Binder side chains at a DUF4443 domain

How can a small helical protein hold a surface that mixes greasy side chains with charges of both signs? It must cover the nonpolar patches without stranding polar groups away from water. The target here is a DUF4443 domain-containing protein from Candidatus Altarchaeota, and the binder is a 63-residue minibinder with two helices joined by a loop.

Target sequence: MVGAAPSFSEAHLVRALLMLSSGRVGRKNLVKILGVGEGSVRTIIKRLKGEGLIKSSKQGHELTQKGKETVENYLNKFSMPGEFKADDLSLHPGEESSSVIVYGAADRISNGLEQRDIARDAGATSIAILLYKEGILEFPTPEARLSQFPDSEKELEKMELREGDIVVISFGKSRASAENGAVAVALQLMN

Starting binder: MSPATRRKLRRFRKLTRYTVLFFINPDAGPGDEGYAAFREEYLRLLRKAERTQAELREMIRRE

Modelled complex:
Amino acid sequence: MVGAAPSFSEAHLVRALLMLSSGRVGRKNLVKILGVGEGSVRTIIKRLKGEGLIKSSKQGHELTQKGKETVENYLNKFSMPGEFKADDLSLHPGEESSSVIVYGAADRISNGLEQRDIARDAGATSIAILLYKEGILEFPTPEARLSQFPDSEKELEKMELREGDIVVISFGKSRASAENGAVAVALQLMN
Amino acid sequence: MSPATRRKLRRFRKLTRYTVLFFINPDAGPGDEGYAAFREEYLRLLRKAERTQAELREMIRRE
């Protein structure tokens, strides 16, 4: 039997690459952003270096050219994760949130249950999913009105959406776990 | 709009709001070991919303 499940996932690897796309990052900051232990971060760094995606120096870690191309491929399919500043969709006040737009993926969603399972496995407590079709954001629930959630409606109106985009809003006990849920769902939907 | 149609519309709005929140907030039921029951209830709510939507559309069409 293979040993215990790893303490990190593909979503953590991708989030590390996304963070590094903004510049050199040290191990301490990766621990904070990824929300995993130092041992896991060392393993992540070793893996990404072994794949030729990052390089290391005294000033920290940074993307190689191959790493930059890999990040570009992800960002062609989904947005950088962002904070979602509304809480009228979650019944757990004070939870952190993260949102991702997954481009052109609306036809890959039926009722949202698969995506919810993926987000929970990635550490999220909950998610909401909205599909942008014919100029309207809608839940997978038929004709559930976004106006019934005015704080979320206001936050969503800030986004630049195109036909077929999906908005994934992930909630978690930390920003890191919410973000991991959002990115895990984005990775499933991009395939 | 008739009073019957307005009552149906109010029920539909309550149903859809509840269904959205039920999906997002899964510990309304017996917890993680009740996941099969959660999936069944969510799908039931979705089907109920679809039926109610169809009924409401027909009521409005006749008016």

All structures and effects on binding are computational predictions, not measurements. Each variant carries swaps in the binder and is compared with the template, the best design so far.

1. Would Thr19Ala with Tyr42His hurt the binder's grip? Result: Yes, predicted binding weakens greatly. In the template, Thr19 in the first helix rests on target Thr141, while Tyr42 in the second contacts target Leu113 and hydrogen-bonds to the backbone of Asn111. Both replacements are smaller and may leave gaps, but the variant cannot be placed reliably.

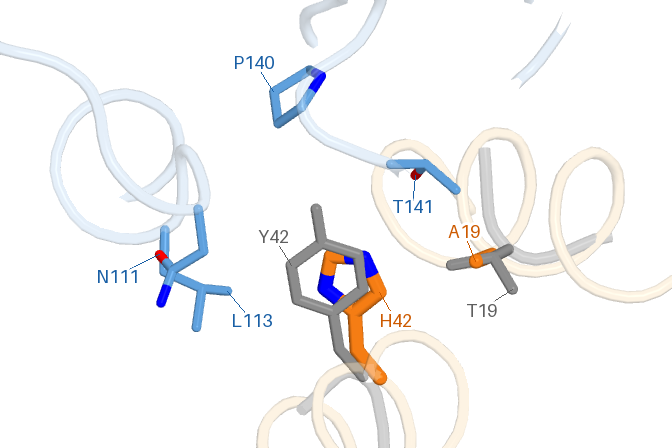
Thr19Ala and Tyr42His, laid onto the earlier pose near target Asn111, Leu113 and Thr141, with old side chains gray, new ones orange and target residues blue. These views use one predicted model apiece and draw its polar contacts as dashes; the text follows the consensus of the predictions, so the two can differ.

2. How does predicted affinity change with Glu50Tyr? Result: It rises. Glu50, in the second helix, only grazes target Pro142, whereas tyrosine lies against it. Aromatic rings stack well on proline, which probably explains the gain. This variant becomes the template.

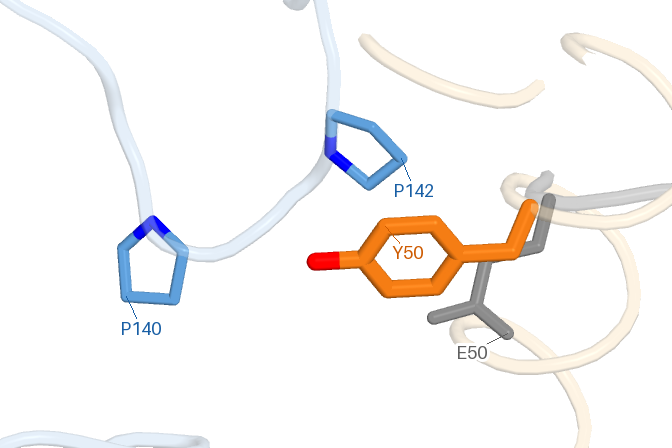
Glu50Tyr beside target Pro140 and Pro142.

3. Is the binder worse after Arg39Ser? Result: No, it is predicted to bind about the same. Either residue touches target Leu113 from the second helix, so arginine's length and charge seem dispensable here. The template keeps Arg39.

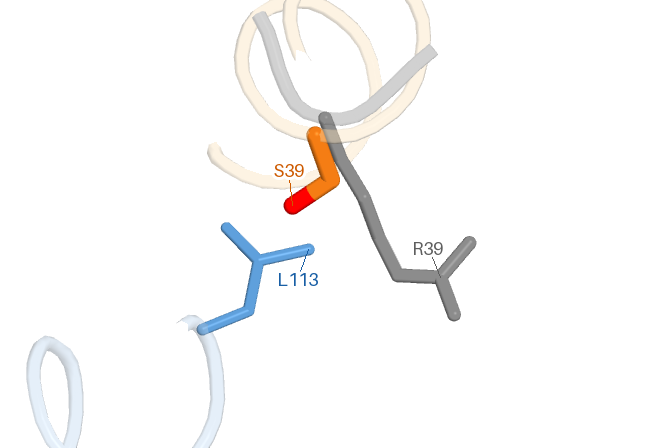
Arg39Ser beside target Leu113.

4. Consider Tyr50Met. Does it raise, lower or preserve binding? Result: It lowers predicted binding. Methionine still reaches target Pro142, but a flexible chain presumably matches proline less well than a flat ring does. Tyr50 stays.

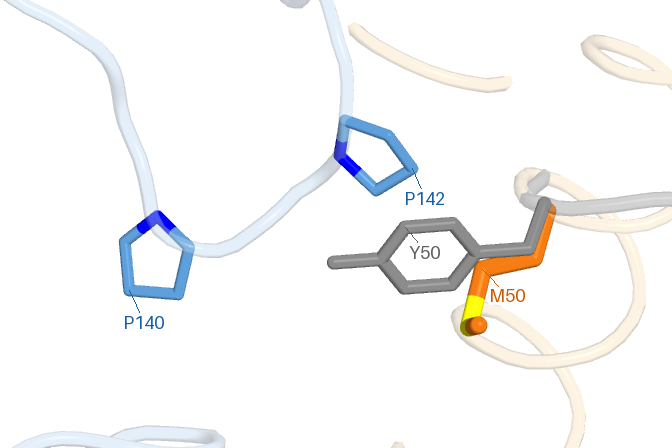
Tyr50Met beside target Pro140 and Pro142.

5. Would Arg13Lys with Ile24Phe strengthen the grip? Result: No, the modelled grip is far weaker. No dependable pose emerges. Arg13 lies near target Arg145, a pairing of like charges that lysine would retain. Ile24, ending the first helix, nestles among target Leu89, Ala128 and Phe171. A phenyl ring may crowd that spot, though neither swap is tested alone.

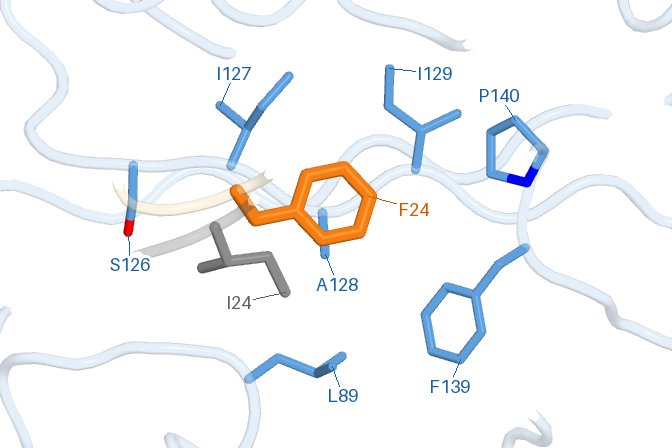
Ile24Phe among target Leu89, Ser126, Ala128 and Phe139.

6. Does Phe23Tyr weaken or strengthen the grip? Result: It weakens the predicted grip sharply. Phe23, in the first helix, fits against target Gly112, Leu113, Arg116 and Ile127. Tyrosine gains a hydrogen bond to the Gly112 backbone but loses Leu113 and Ile127. The added hydroxyl apparently displaces the ring, costing more than the bond repays.

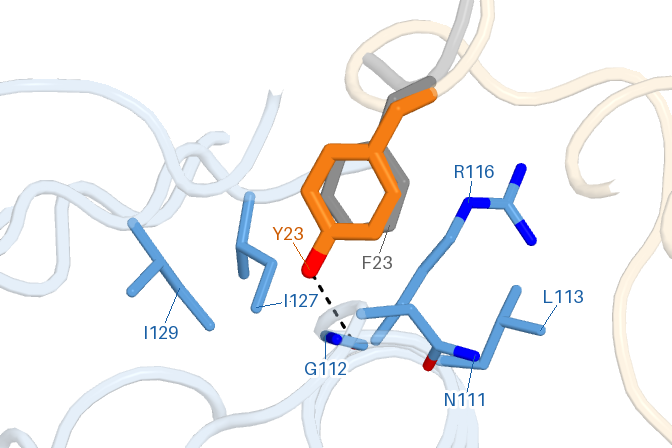
Phe23Tyr among target Gly112, Leu113, Arg116 and Ile127.

7. Would Phe23Ile with Arg57Lys hurt binding? Result: Yes, binding is expected to weaken. Ile23 keeps target Leu113 and Arg116 but loses Gly112 and Ile127, and the neighbouring binder residues shift their contacts. In the second helix, Lys57 scarcely reaches target Glu143, with which arginine forms a salt bridge. Either loss could matter.

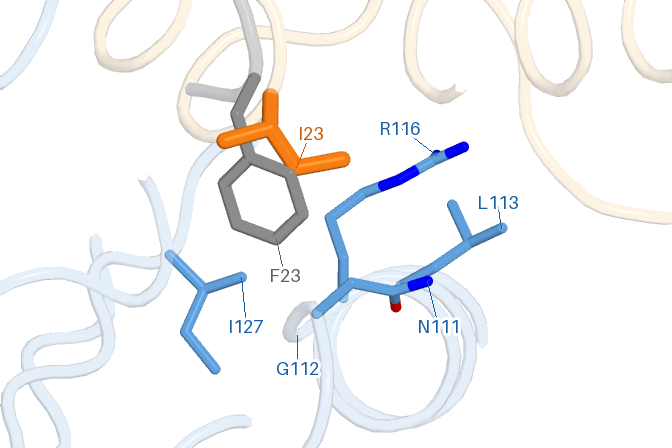
Phe23Ile among target Gly112, Leu113, Arg116 and Ile127.

8. What happens to predicted affinity with Phe38His and Ala49Lys? Result: It falls steeply. In the template's second helix, Phe38 covers target Leu113 and Arg116, and Ala49 meets target Pro142. A more polar ring and a long charged chain could each spoil these contacts, but there is no trustworthy pose to check.

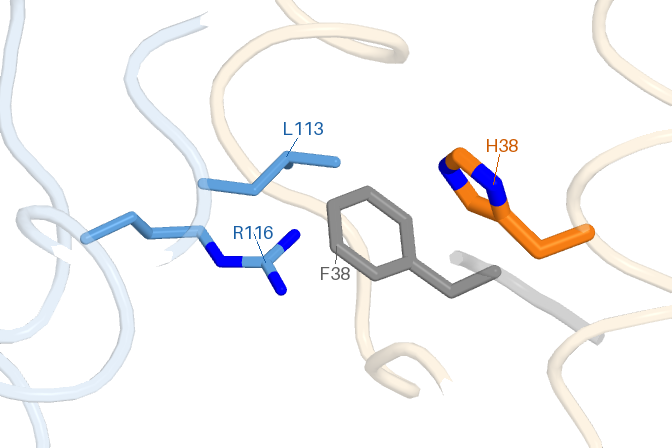
Phe38His beside target Leu113 and Arg116.

9. Is the binder worse after Thr19Ser with Tyr42Phe? Result: Yes, it is predicted to bind far worse. Serine lacks the methyl of Thr19, which sits on target Thr141, and phenylalanine lacks the hydroxyl Tyr42 offers the target's Asn111 backbone. The placement is uncertain. As in variant 1, both positions change together, so their effects cannot be separated.

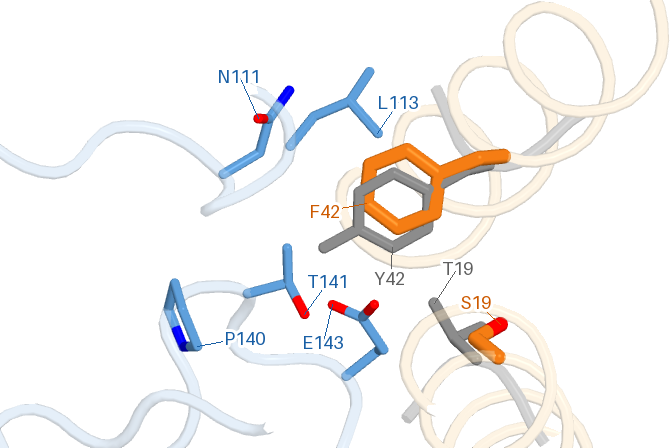
Thr19Ser and Tyr42Phe near target Asn111, Leu113 and Thr141.

10. Consider Ala49Leu. Is binding raised, lowered or preserved? Result: Computed binding is lowered. Leucine still touches target Pro142, but binder Thr16 loses target Thr141 and binder Leu46 loses target Asn111. The extra bulk seems to nudge both helices out of place.

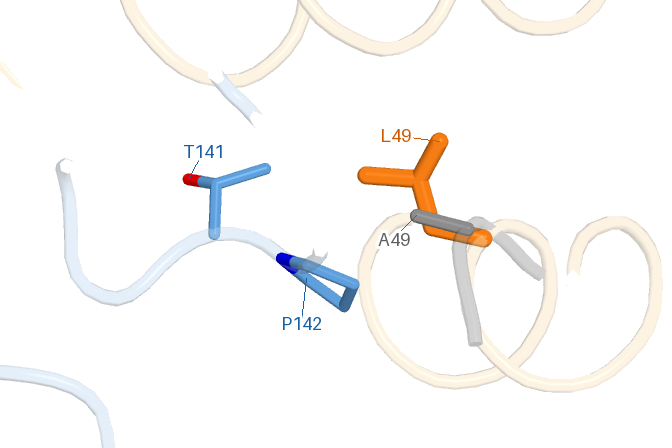
Ala49Leu beside target Thr141 and Pro142.

11. Would Arg17Leu with Gln53Asn strengthen the grip? Result: No, the predicted grip weakens drastically. In the template, Arg17 of the first helix lies on target Phe149 and hydrogen-bonds to the Gln148 backbone, while Gln53 of the second bonds to target Glu143. Leucine's side chain cannot hydrogen-bond and asparagine may fall short, though the variant's position is unresolved.

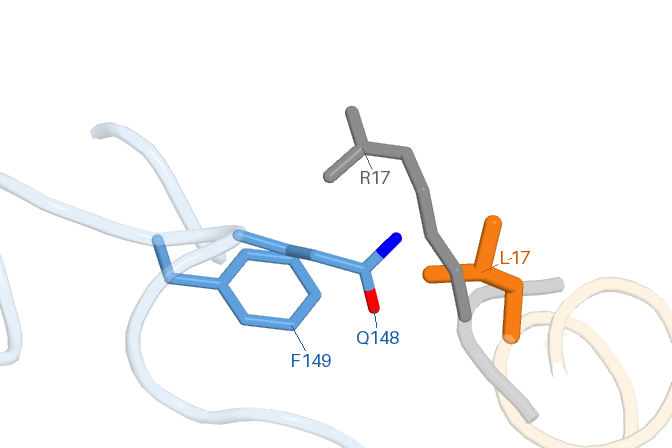
Arg17Leu, laid onto the earlier pose beside target Gln148 and Phe149.

12. Do Thr19Gln and Val20Met weaken or strengthen binding? Result: They greatly weaken modelled binding. Thr19 and Val20 both press on target Thr141, and Val20 also meets target Phe139 and Phe149. Longer chains may not fit where the first helix lies so close, but no convincing pose confirms this.

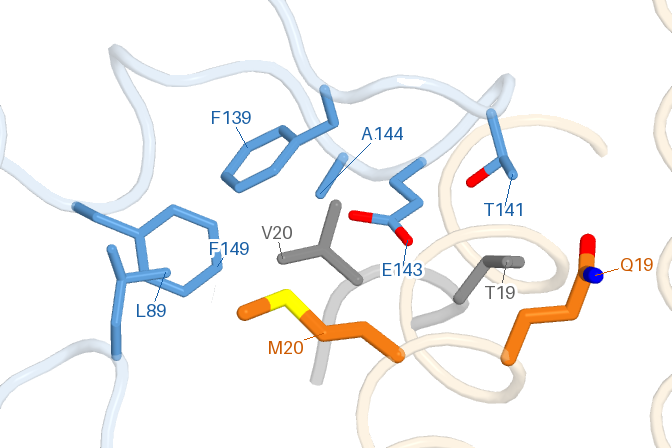
Thr19Gln and Val20Met near target Phe139, Thr141 and Phe149.

13. Would Arg17Gln hurt the grip? Result: No, predicted binding holds steady. Glutamine touches target Gln148 but gives up the backbone hydrogen bond and the contact with target Phe149. Losing those alone therefore seems unlikely to explain variant 11. The template keeps Arg17.

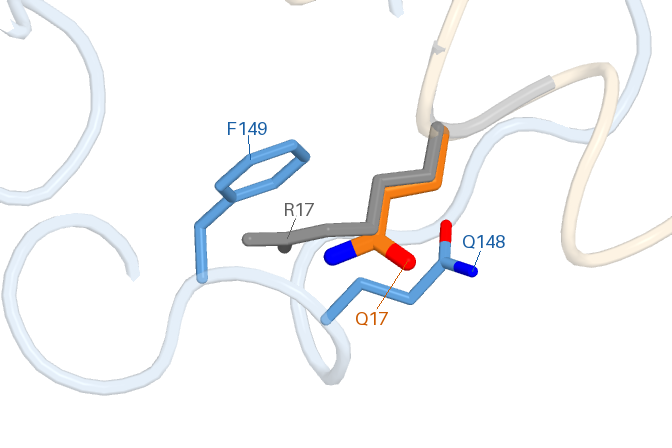
Arg17Gln beside target Gln148 and Phe149.

14. Describe the change in predicted affinity from Gly29Asp with Gln53Arg. Result: It rises. In the binder's loop, Asp29 forms a salt bridge with target Arg120, which glycine hardly touches. Arg53 replaces glutamine's hydrogen bond to target Glu143 with a salt bridge and also contacts target Pro142. Both complement the target's charges, though nearby loop contacts rearrange too and the credit cannot be divided. This variant becomes the template.

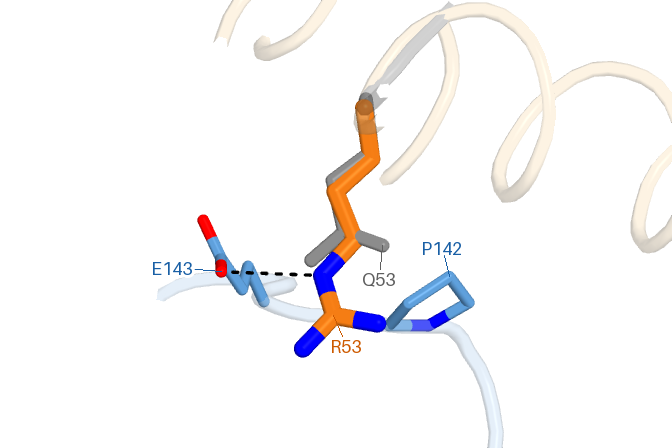
Gln53Arg beside target Pro142 and Glu143.

15. Is the binder worse after Thr16Val with Asp29Gly? Result: Yes, it is expected to bind worse. Val16, in the first helix, keeps threonine's contacts with target Thr141 and Ala144. Gly29 forfeits the salt bridge to target Arg120, and the loop's contacts shift. That points toward Asp29 mattering, although losing the Thr16 hydroxyl may contribute.

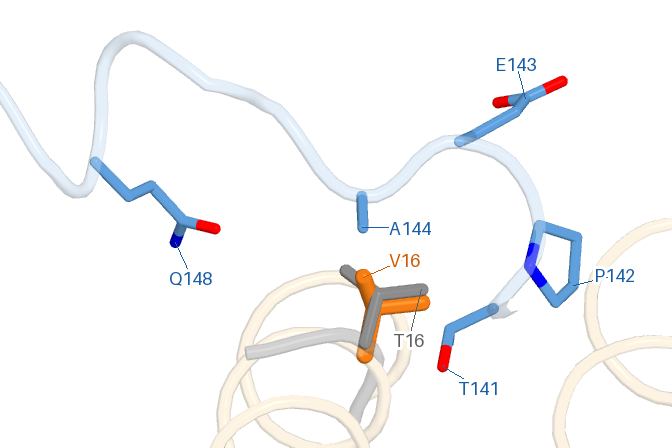
Thr16Val near target Thr141 and Ala144.

16. Consider Phe12Arg with Arg53Asn. Do they raise, lower or preserve binding? Result: They lower predicted binding severely. The binder finds no well-defined position. In the template, Phe12 of the first helix leans on target Glu143 and Arg53 pairs with its charge. Arg12 evidently cannot make up for removing both. Asn53 also appears in variant 11, but never alone.

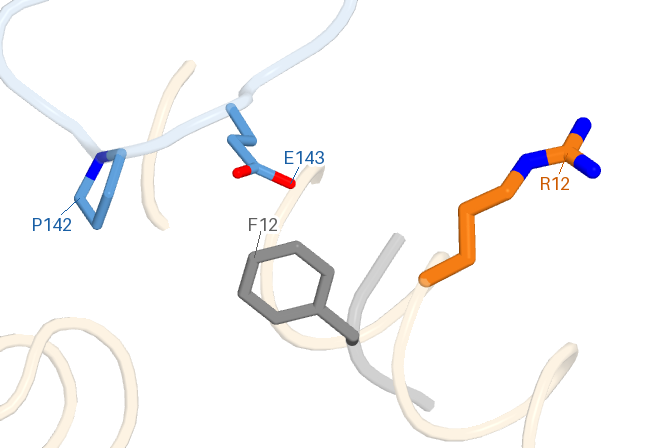
Phe12Arg, laid onto the earlier pose beside target Pro142 and Glu143.

17. Would Pro26Asp strengthen the grip? Result: No, predicted binding stays roughly level. This loop position trades contacts with target Leu91 and His92 for a salt bridge to target Arg116, while binder Phe23 loses target Ile127. Gains and losses appear to cancel, and the template keeps Pro26.

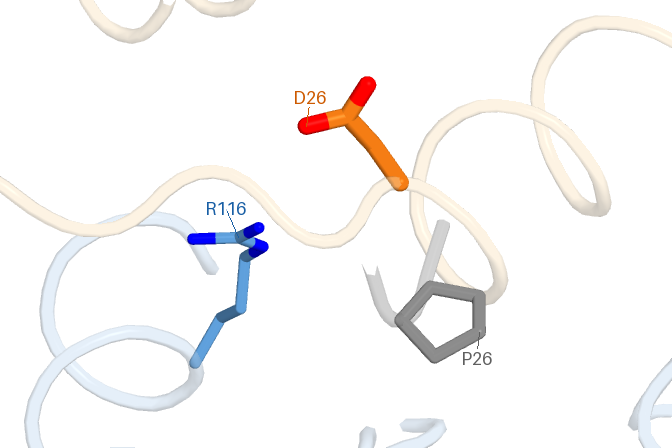
Pro26Asp beside target Arg116, with the old binder laid onto the new pose.

The best design is variant 14, carrying Gly29Asp, Glu50Tyr and Gln53Arg. Its modelled interface is confident, and it is predicted to bind far better than the starting design.

Final binder: MSPATRRKLRRFRKLTRYTVLFFINPDADPGDEGYAAFREEYLRLLRKAYRTRAELREMIRRE

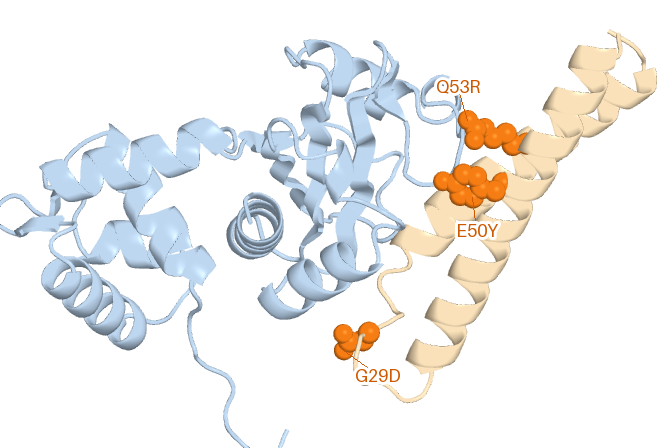
The final complex, with the target pale blue, the binder pale orange and the side chains that differ from the start as orange spheres.

What does this target want? The clearest evidence comes from single swaps. The predictions favor phenylalanine at binder position 23, against target Leu113 and Ile127. Around target Pro142, they favor tyrosine at binder position 50 and a small alanine at 49.

Combined swaps suggest matching the target's charges, with binder Asp29 facing target Arg120 and binder Arg53 and Arg57 facing target Glu143. With less certainty about individual positions, they support keeping the binder's compact Thr19, Val20 and Ile24 and its aromatic Phe12, Phe38 and Tyr42. Binder positions 17, 26 and 39 each tolerate the one swap tried alone.

The predictions disfavor a hydroxyl on the ring at binder position 23, bulk at 49 and methionine in place of Tyr50. A new hydrogen bond or salt bridge is no sure gain when it costs existing nonpolar contact.